How does a helical binder grip a set of strands whose surface mixes charges with small greasy patches? Glutamates, lysines and arginine lie next to valines here, along with backbone groups that can make hydrogen bonds, and each must give up some water to meet a partner. Our target is a putative phage head-tail adaptor of the SPP1 family, from Bacillaceae. Every structure and outcome you will meet is a computed prediction, with no assay behind it.

Here is the target sequence: MNIGRLKHRISLIEEVQTETTNGFKQKEWVEVKKTWSDIHTYQRSKKVENDKEFEEVTIVFTLRYQTINKNHRIRYQGKDFIIQSVQDKTFEKRFLEVSASEVV

And here is our starting minibinder, 75 residues long: DRELRRLMRIFKRQVKDVEKELEADQVRIAKRIARIVERALKRAKDPKLVRNYKRELRNYIRILDRIEKSIKEDQ

Co-folded model of the target and the binder:
Amino acid sequence: MNIGRLKHRISLIEEVQTETTNGFKQKEWVEVKKTWSDIHTYQRSKKVENDKEFEEVTIVFTLRYQTINKNHRIRYQGKDFIIQSVQDKTFEKRFLEVSASEVV
Amino acid sequence: DRELRRLMRIFKRQVKDVEKELEADQVRIAKRIARIVERALKRAKDPKLVRNYKRELRNYIRILDRIEKSIKEDQ
Repeated sequence: MNIGRLKHRISLIEEVQTETTNGFKQKEWVEVKKTWSDIHTYQRSKKVENDKEFEEVTIVFTLRYQTINKNHRIRYQGKDFIIQSVQDKTFEKRFLEVSASEVV
Repeated sequence: DRELRRLMRIFKRQVKDVEKELEADQVRIAKRIARIVERALKRAKDPKLVRNYKRELRNYIRILDRIEKSIKEDQ
């Protein structure tokens, strides 16, 4: 994978507990890292509900090898994505392919 | 104090990434996380932990400031 092709700046976010000035505890998704990514949209499946057909779209982010786990989500262009899988397809510890779905 | 330790781990991880990548937006993110840690420190129960983390936080912020200045001088 040519790293010069990772042209999009994305954010890794984590849910953390914070407190308001009034002392109420709340949870929020905060940006914990920015990283460069390539982005591909794949049409993975068609879904039928109430005799209507939907297309389900999966976004694949290609990142440099780094720590990504189930506690992370991706934020890009004001949208949050739930991570479905993280794969090092070549086992070279150079790049990761991260499949994610947009949070609605 | 479990959440405080978790937040400090997240912060330290980001500082290491800043030192490797030396990018201004990474510094801003690390500083934002530092402010979250500072707020959690105000509510923490263990005074020794609070004292230690405050010292570490000041040291890491100093490092972040040096990196940020270096990045600006290269631009």

The binder's first helix runs along target residues E14 to Q17, its second covers V30 to K34 and reaches E19, and the loop between them meets the target's R9. Each step makes one or more swaps in the running best and is compared with it.

We begin with R43→Y, which is predicted to weaken binding greatly. On the second helix, the binder's arginine rests against target E19 and forms a salt bridge with it. With tyrosine, the model cannot place the binder reliably, so there are no new contacts to read. Perhaps the large, rigid ring fits poorly beside that glutamate.

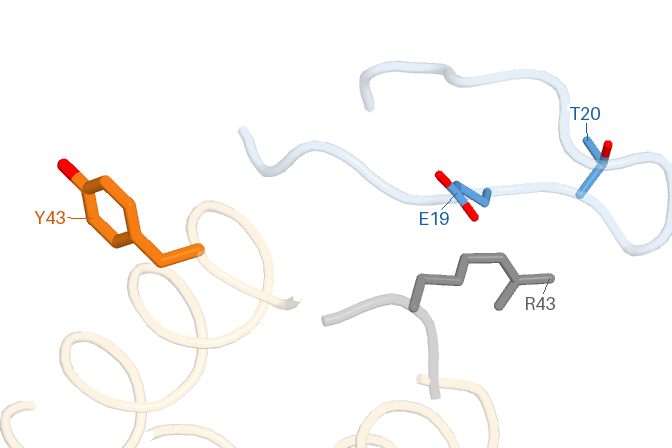
R43→Y near target E19 and T20, overlaid on the earlier pose, with the old side chain gray, the new one orange and target residues blue. In every panel, a dashed line is a polar contact in that particular model; the discussion ignores those that don't recur across predictions.

Our model estimates that D25→Q + I33→R sharply diminishes binding. On the second helix, D25 pairs with target R9 and leans on target K34, while I33 covers target V32. The swaps remove a complementary charge and put a charge against a valine. Either could explain why no dependable pose emerges.

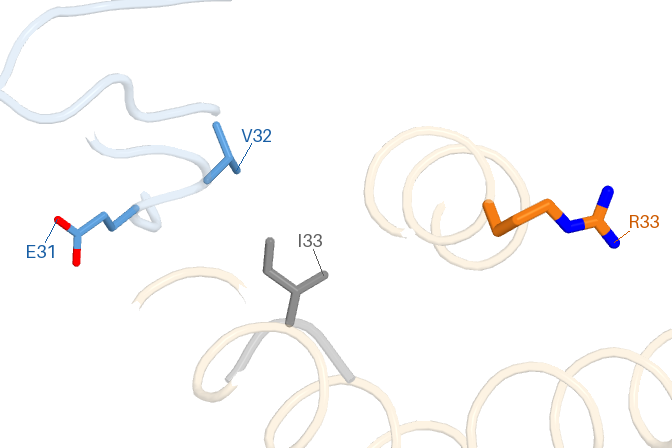
I33→R near target E31 and V32, overlaid on the earlier pose.

Per the model, R32→I probably impairs recognition of the target severely. This second-helix arginine makes a salt bridge with target E31, which isoleucine cannot do. The binder's placement becomes uncertain, suggesting that the charge pair matters.

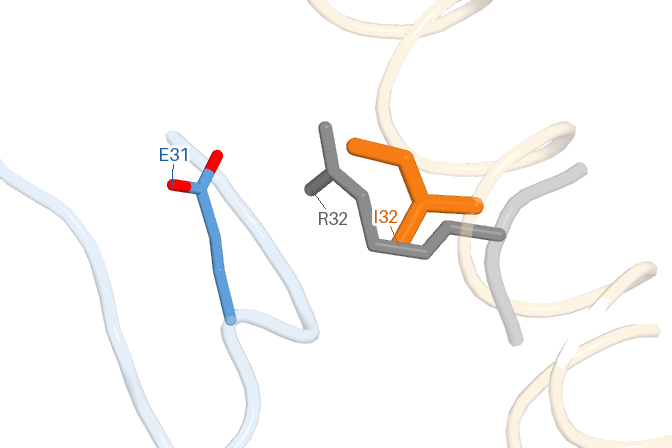
R32→I beside target E31.

For binding to the target, I33→D + I36→L is predicted to be very harmful. The binder's two isoleucines sit on target V32 and V30, respectively, and the variant has no trustworthy pose. Burying aspartate against valine is the likelier culprit, though we cannot separate it from the leucine's change of shape.

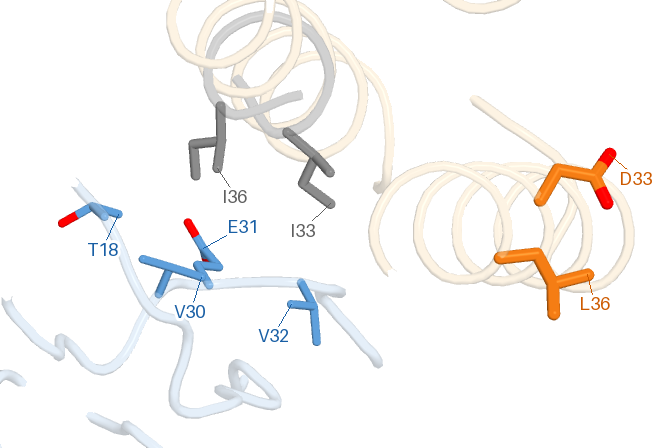
I33→D + I36→L near target T18, V30, E31 and V32, overlaid on the earlier pose.

In the E23→D variant, predicted recognition is far poorer than in the running best. The binder's loop glutamate forms a salt bridge with target R9. Aspartate keeps the charge but is one carbon shorter, and the complex no longer settles convincingly. Reach may count as much as charge here.

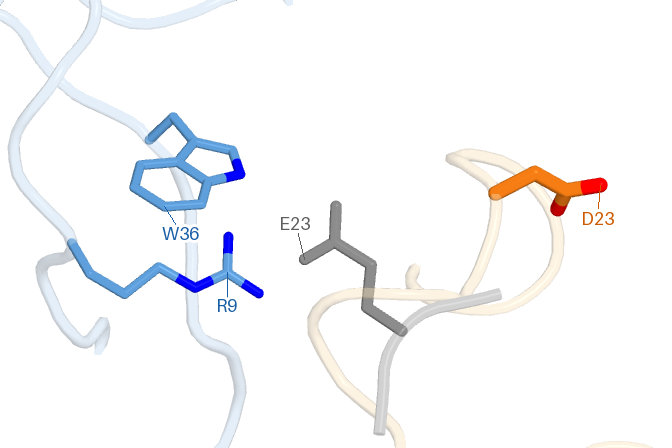
E23→D near target R9 and W36, overlaid on the earlier pose.

Next, E3→D + D25→H is expected to weaken binding drastically. Early in the first helix, E3 lies against target Q17 and hydrogen-bonds to its backbone. One swap shortens that side chain, and the other withdraws an acid from target R9. Without a reliable pose, we cannot divide the blame.

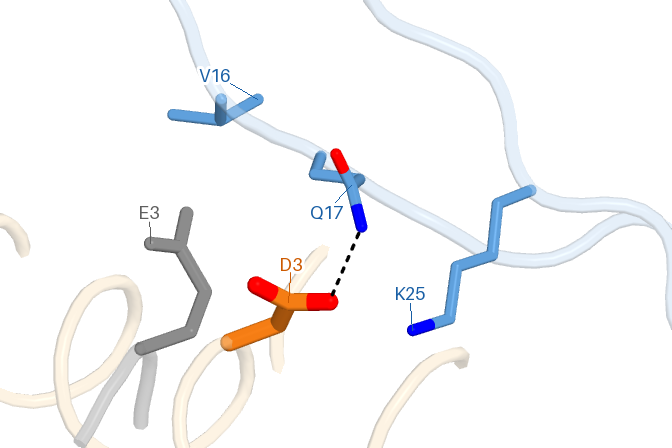
E3→D with target V16, Q17 and K25.

The model estimates that R6→N + D25→K greatly diminishes binding. On the first helix, R6 pairs with target E14 and hydrogen-bonds to the backbone of target E15. Asparagine is shorter and neutral, while the new lysine would bring positive charge toward target R9 and K34, plausibly repelling them. Again the binder's position is unresolved, and we still hold the starting design.

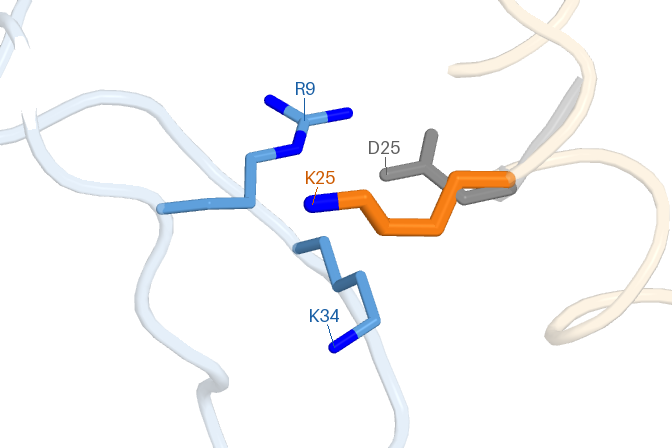
D25→K near target R9 and K34, overlaid on the earlier pose.

According to the model, L7→M probably impairs recognition. Leucine on the binder's first helix sits against target V16, and so does methionine. The contacts do not explain the loss, although an unbranched, flexible chain might fit less snugly.

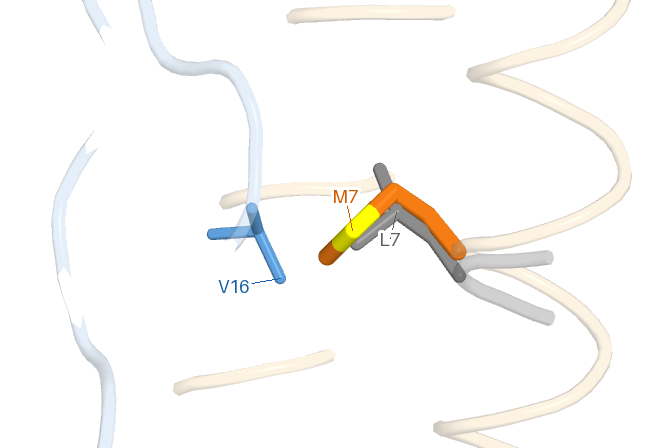
L7→M beside target V16.

For binding, R43→H is predicted to be beneficial. That is surprising, because the salt bridge to target E19 disappears and histidine only grazes target E19 and T21. The binder's Q26 also stops resting on target K34. These contacts cannot account for the gain, but the bridge appears dispensable, so tyrosine's trouble may have been its bulk. We carry H43 forward in the new running best.

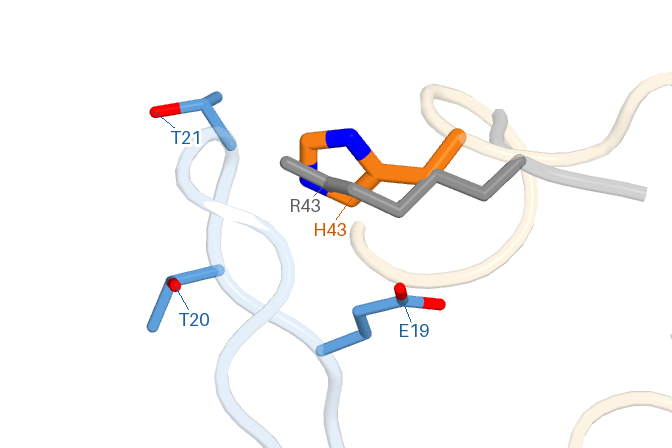
R43→H with target E19, T20 and T21.

In the R6→L variant, modelled recognition is poorer than in the running best. Leucine finds no lasting partner where arginine held target E14 and the backbone of E15. The binder's E3 also loses its hydrogen bond to target Q17, its I10 leaves target E14, and its D17 stops packing against target K33. A new salt bridge from binder E21 to that lysine does not compensate. The arginine seems to steady much of the first helix.

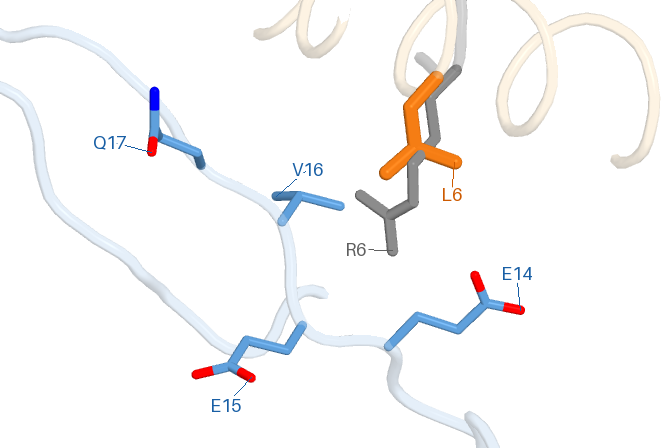
R6→L with target E14, E15, V16 and Q17.

E3→Q + L7→G is predicted to weaken binding greatly. Glutamine removes the charge beside target Q17, and glycine leaves no side chain to cover target V16. No credible pose remains. I suspect the glycine, which also tends to loosen helices, but the swaps come together.

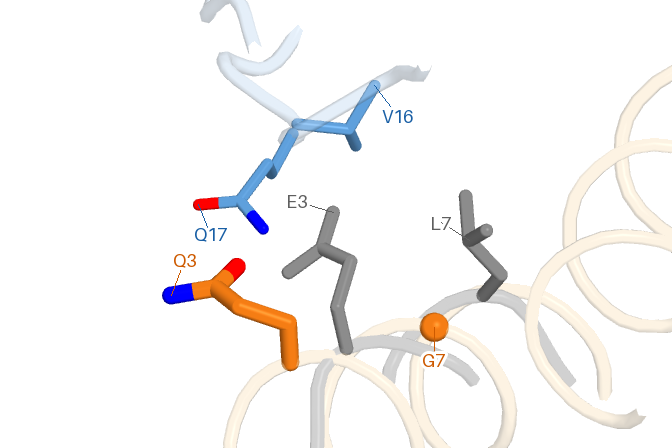
E3→Q + L7→G with target V16 and Q17.

Our model estimates that I29→L diminishes binding. This isoleucine on the second helix spans target E31, V32, K33 and K34. Leucine misses K34, while the binder's I10 comes away from target E14 and its I33 from target V32. Since the two side chains are isomers, the position of the branch seems to matter for seating the helices.

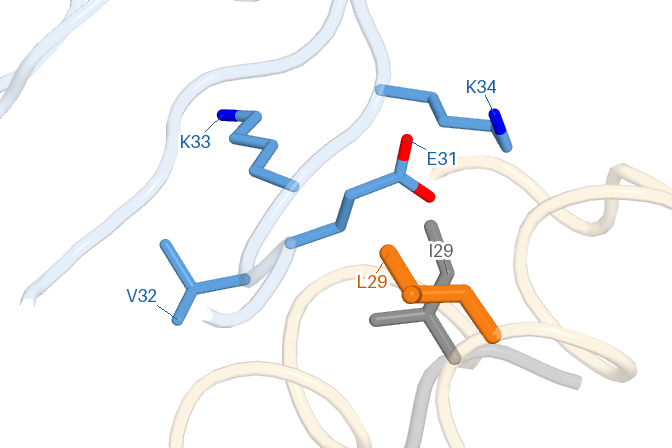
I29→L against target E31, V32, K33 and K34.

Per the model, E3→P + L7→I probably enhances recognition. Proline gives up the hydrogen bond to the backbone of target Q17 but still lies against that residue, and isoleucine takes over on target V16. Proline is often comfortable in a helix's first turn, and isoleucine may fit the valine better, though neither can be credited alone. Both swaps join H43 in the running best.

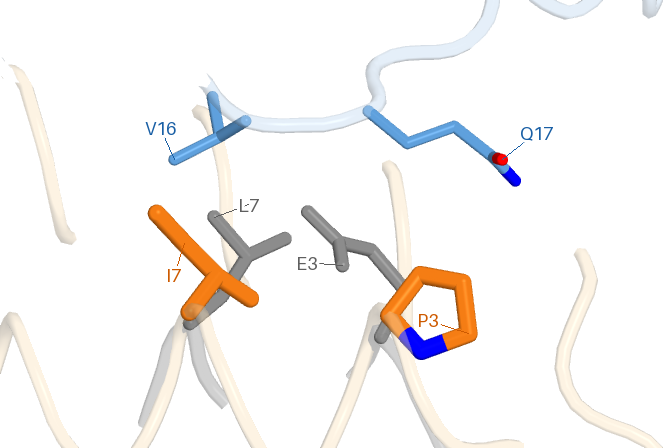
E3→P + L7→I with target V16 and Q17.

For binding to the target, Q26→N is computed to be beneficial. Near the start of the second helix, the shorter amide keeps the hydrogen bond to the backbone of target K34 and restores packing against that residue. The binder's Q14 now rests on target K33 too, so the shorter chain may let the helices sit closer to the strand. We keep N26.

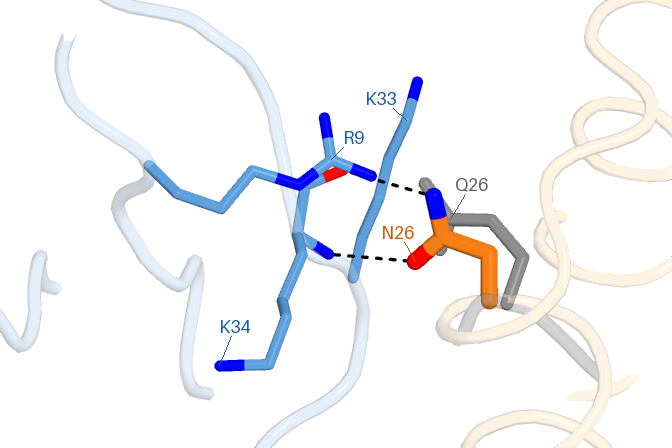
Q26→N with target R9, K33 and K34.

In the I29→A variant, recognition is predicted to fall below that of the running best. Of the stretch from target E31 to K34 that isoleucine covers, alanine touches only E31, and the binder's E21 loses a salt bridge to target K33. Taken with the leucine result, this suggests the position needs both bulk and a particular shape.

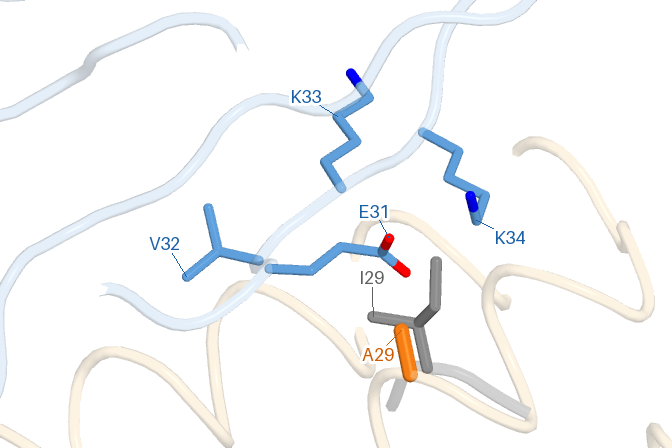
I29→A with target E31, V32, K33 and K34.

N26→G is expected to weaken binding substantially. Asparagine's hydrogen bond and packing at target K34 vanish, and glycine makes no consistent contact. The binder's Q14 and D17 also stop packing on target K33, so the small amide seems to support its neighbors.

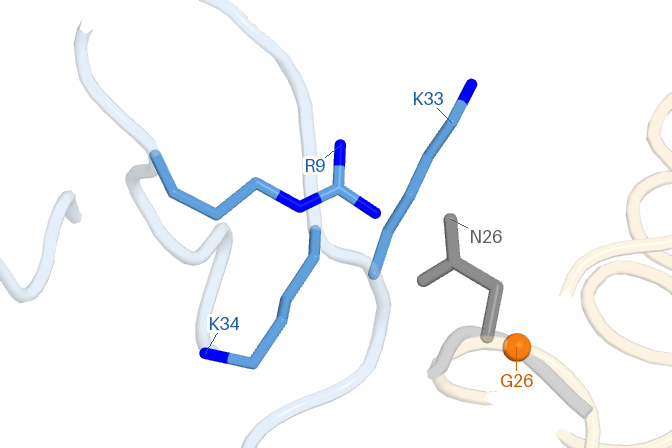
N26→G with target R9, K33 and K34.

The model estimates that N26→W sharply diminishes binding. Tryptophan retains a hydrogen bond to the backbone of target K34, but packs on K33 instead. That lysine loses its packing with binder Q14 and D17 and its salt bridge with binder E21. The big ring probably crowds them out, so the hydrogen bond alone appears insufficient.

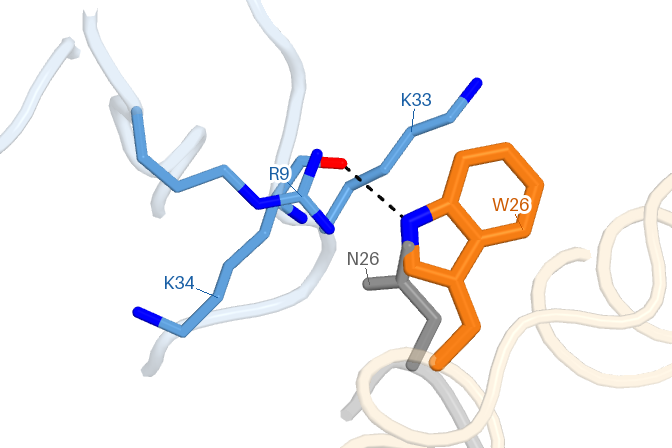
N26→W with target R9, K33 and K34.

The best design overall therefore carries E3→P + L7→I + Q26→N + R43→H. It is predicted to bind far better than the start, with a confidently modelled interface.

Here is its sequence: DRPLRRIMRIFKRQVKDVEKELEADNVRIAKRIARIVERALKHAKDPKLVRNYKRELRNYIRILDRIEKSIKEDQ

In this complex, the binder's H43 hydrogen-bonds to target E19 and rests against it. Binder Q14 hydrogen-bonds to the backbone of target V32, and binder R13 leans on target T67.

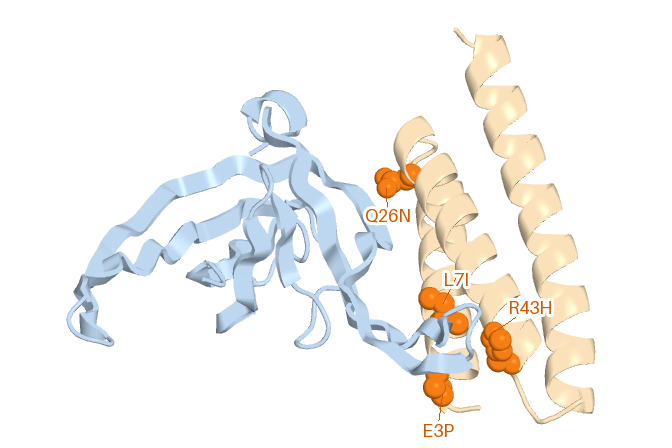
The whole final complex, with the target pale blue, the binder pale orange and side chains that differ from the start as orange spheres.

So what does this target want? The predictions favor a branched hydrophobic center, with binder I29 across target E31 to K34, and I10, I33 and I36 over target V32 and V30. Around it they favor matched charges: binder R6 and R13 at target E14, R32 at target E31, D17 and E21 at target K33, and a full-length E23 with D25 at target R9. Of these, only R6, E23, I29 and R32 are tested by single swaps, so the rest are less certain.

The predictions also favor a short amide at binder position 26 for the backbone of target K34, histidine at 43 beside target E19, and P3 together with I7 over target Q17 and V16. They argue against glycine or tryptophan at 26, tyrosine at 43, methionine at 7, leucine or alanine at 29, aspartate at 23, and greasy replacements for R6 or R32. More tentatively, from paired swaps, they warn against a charge at 33, glycine at 7 and losing the acid at 25.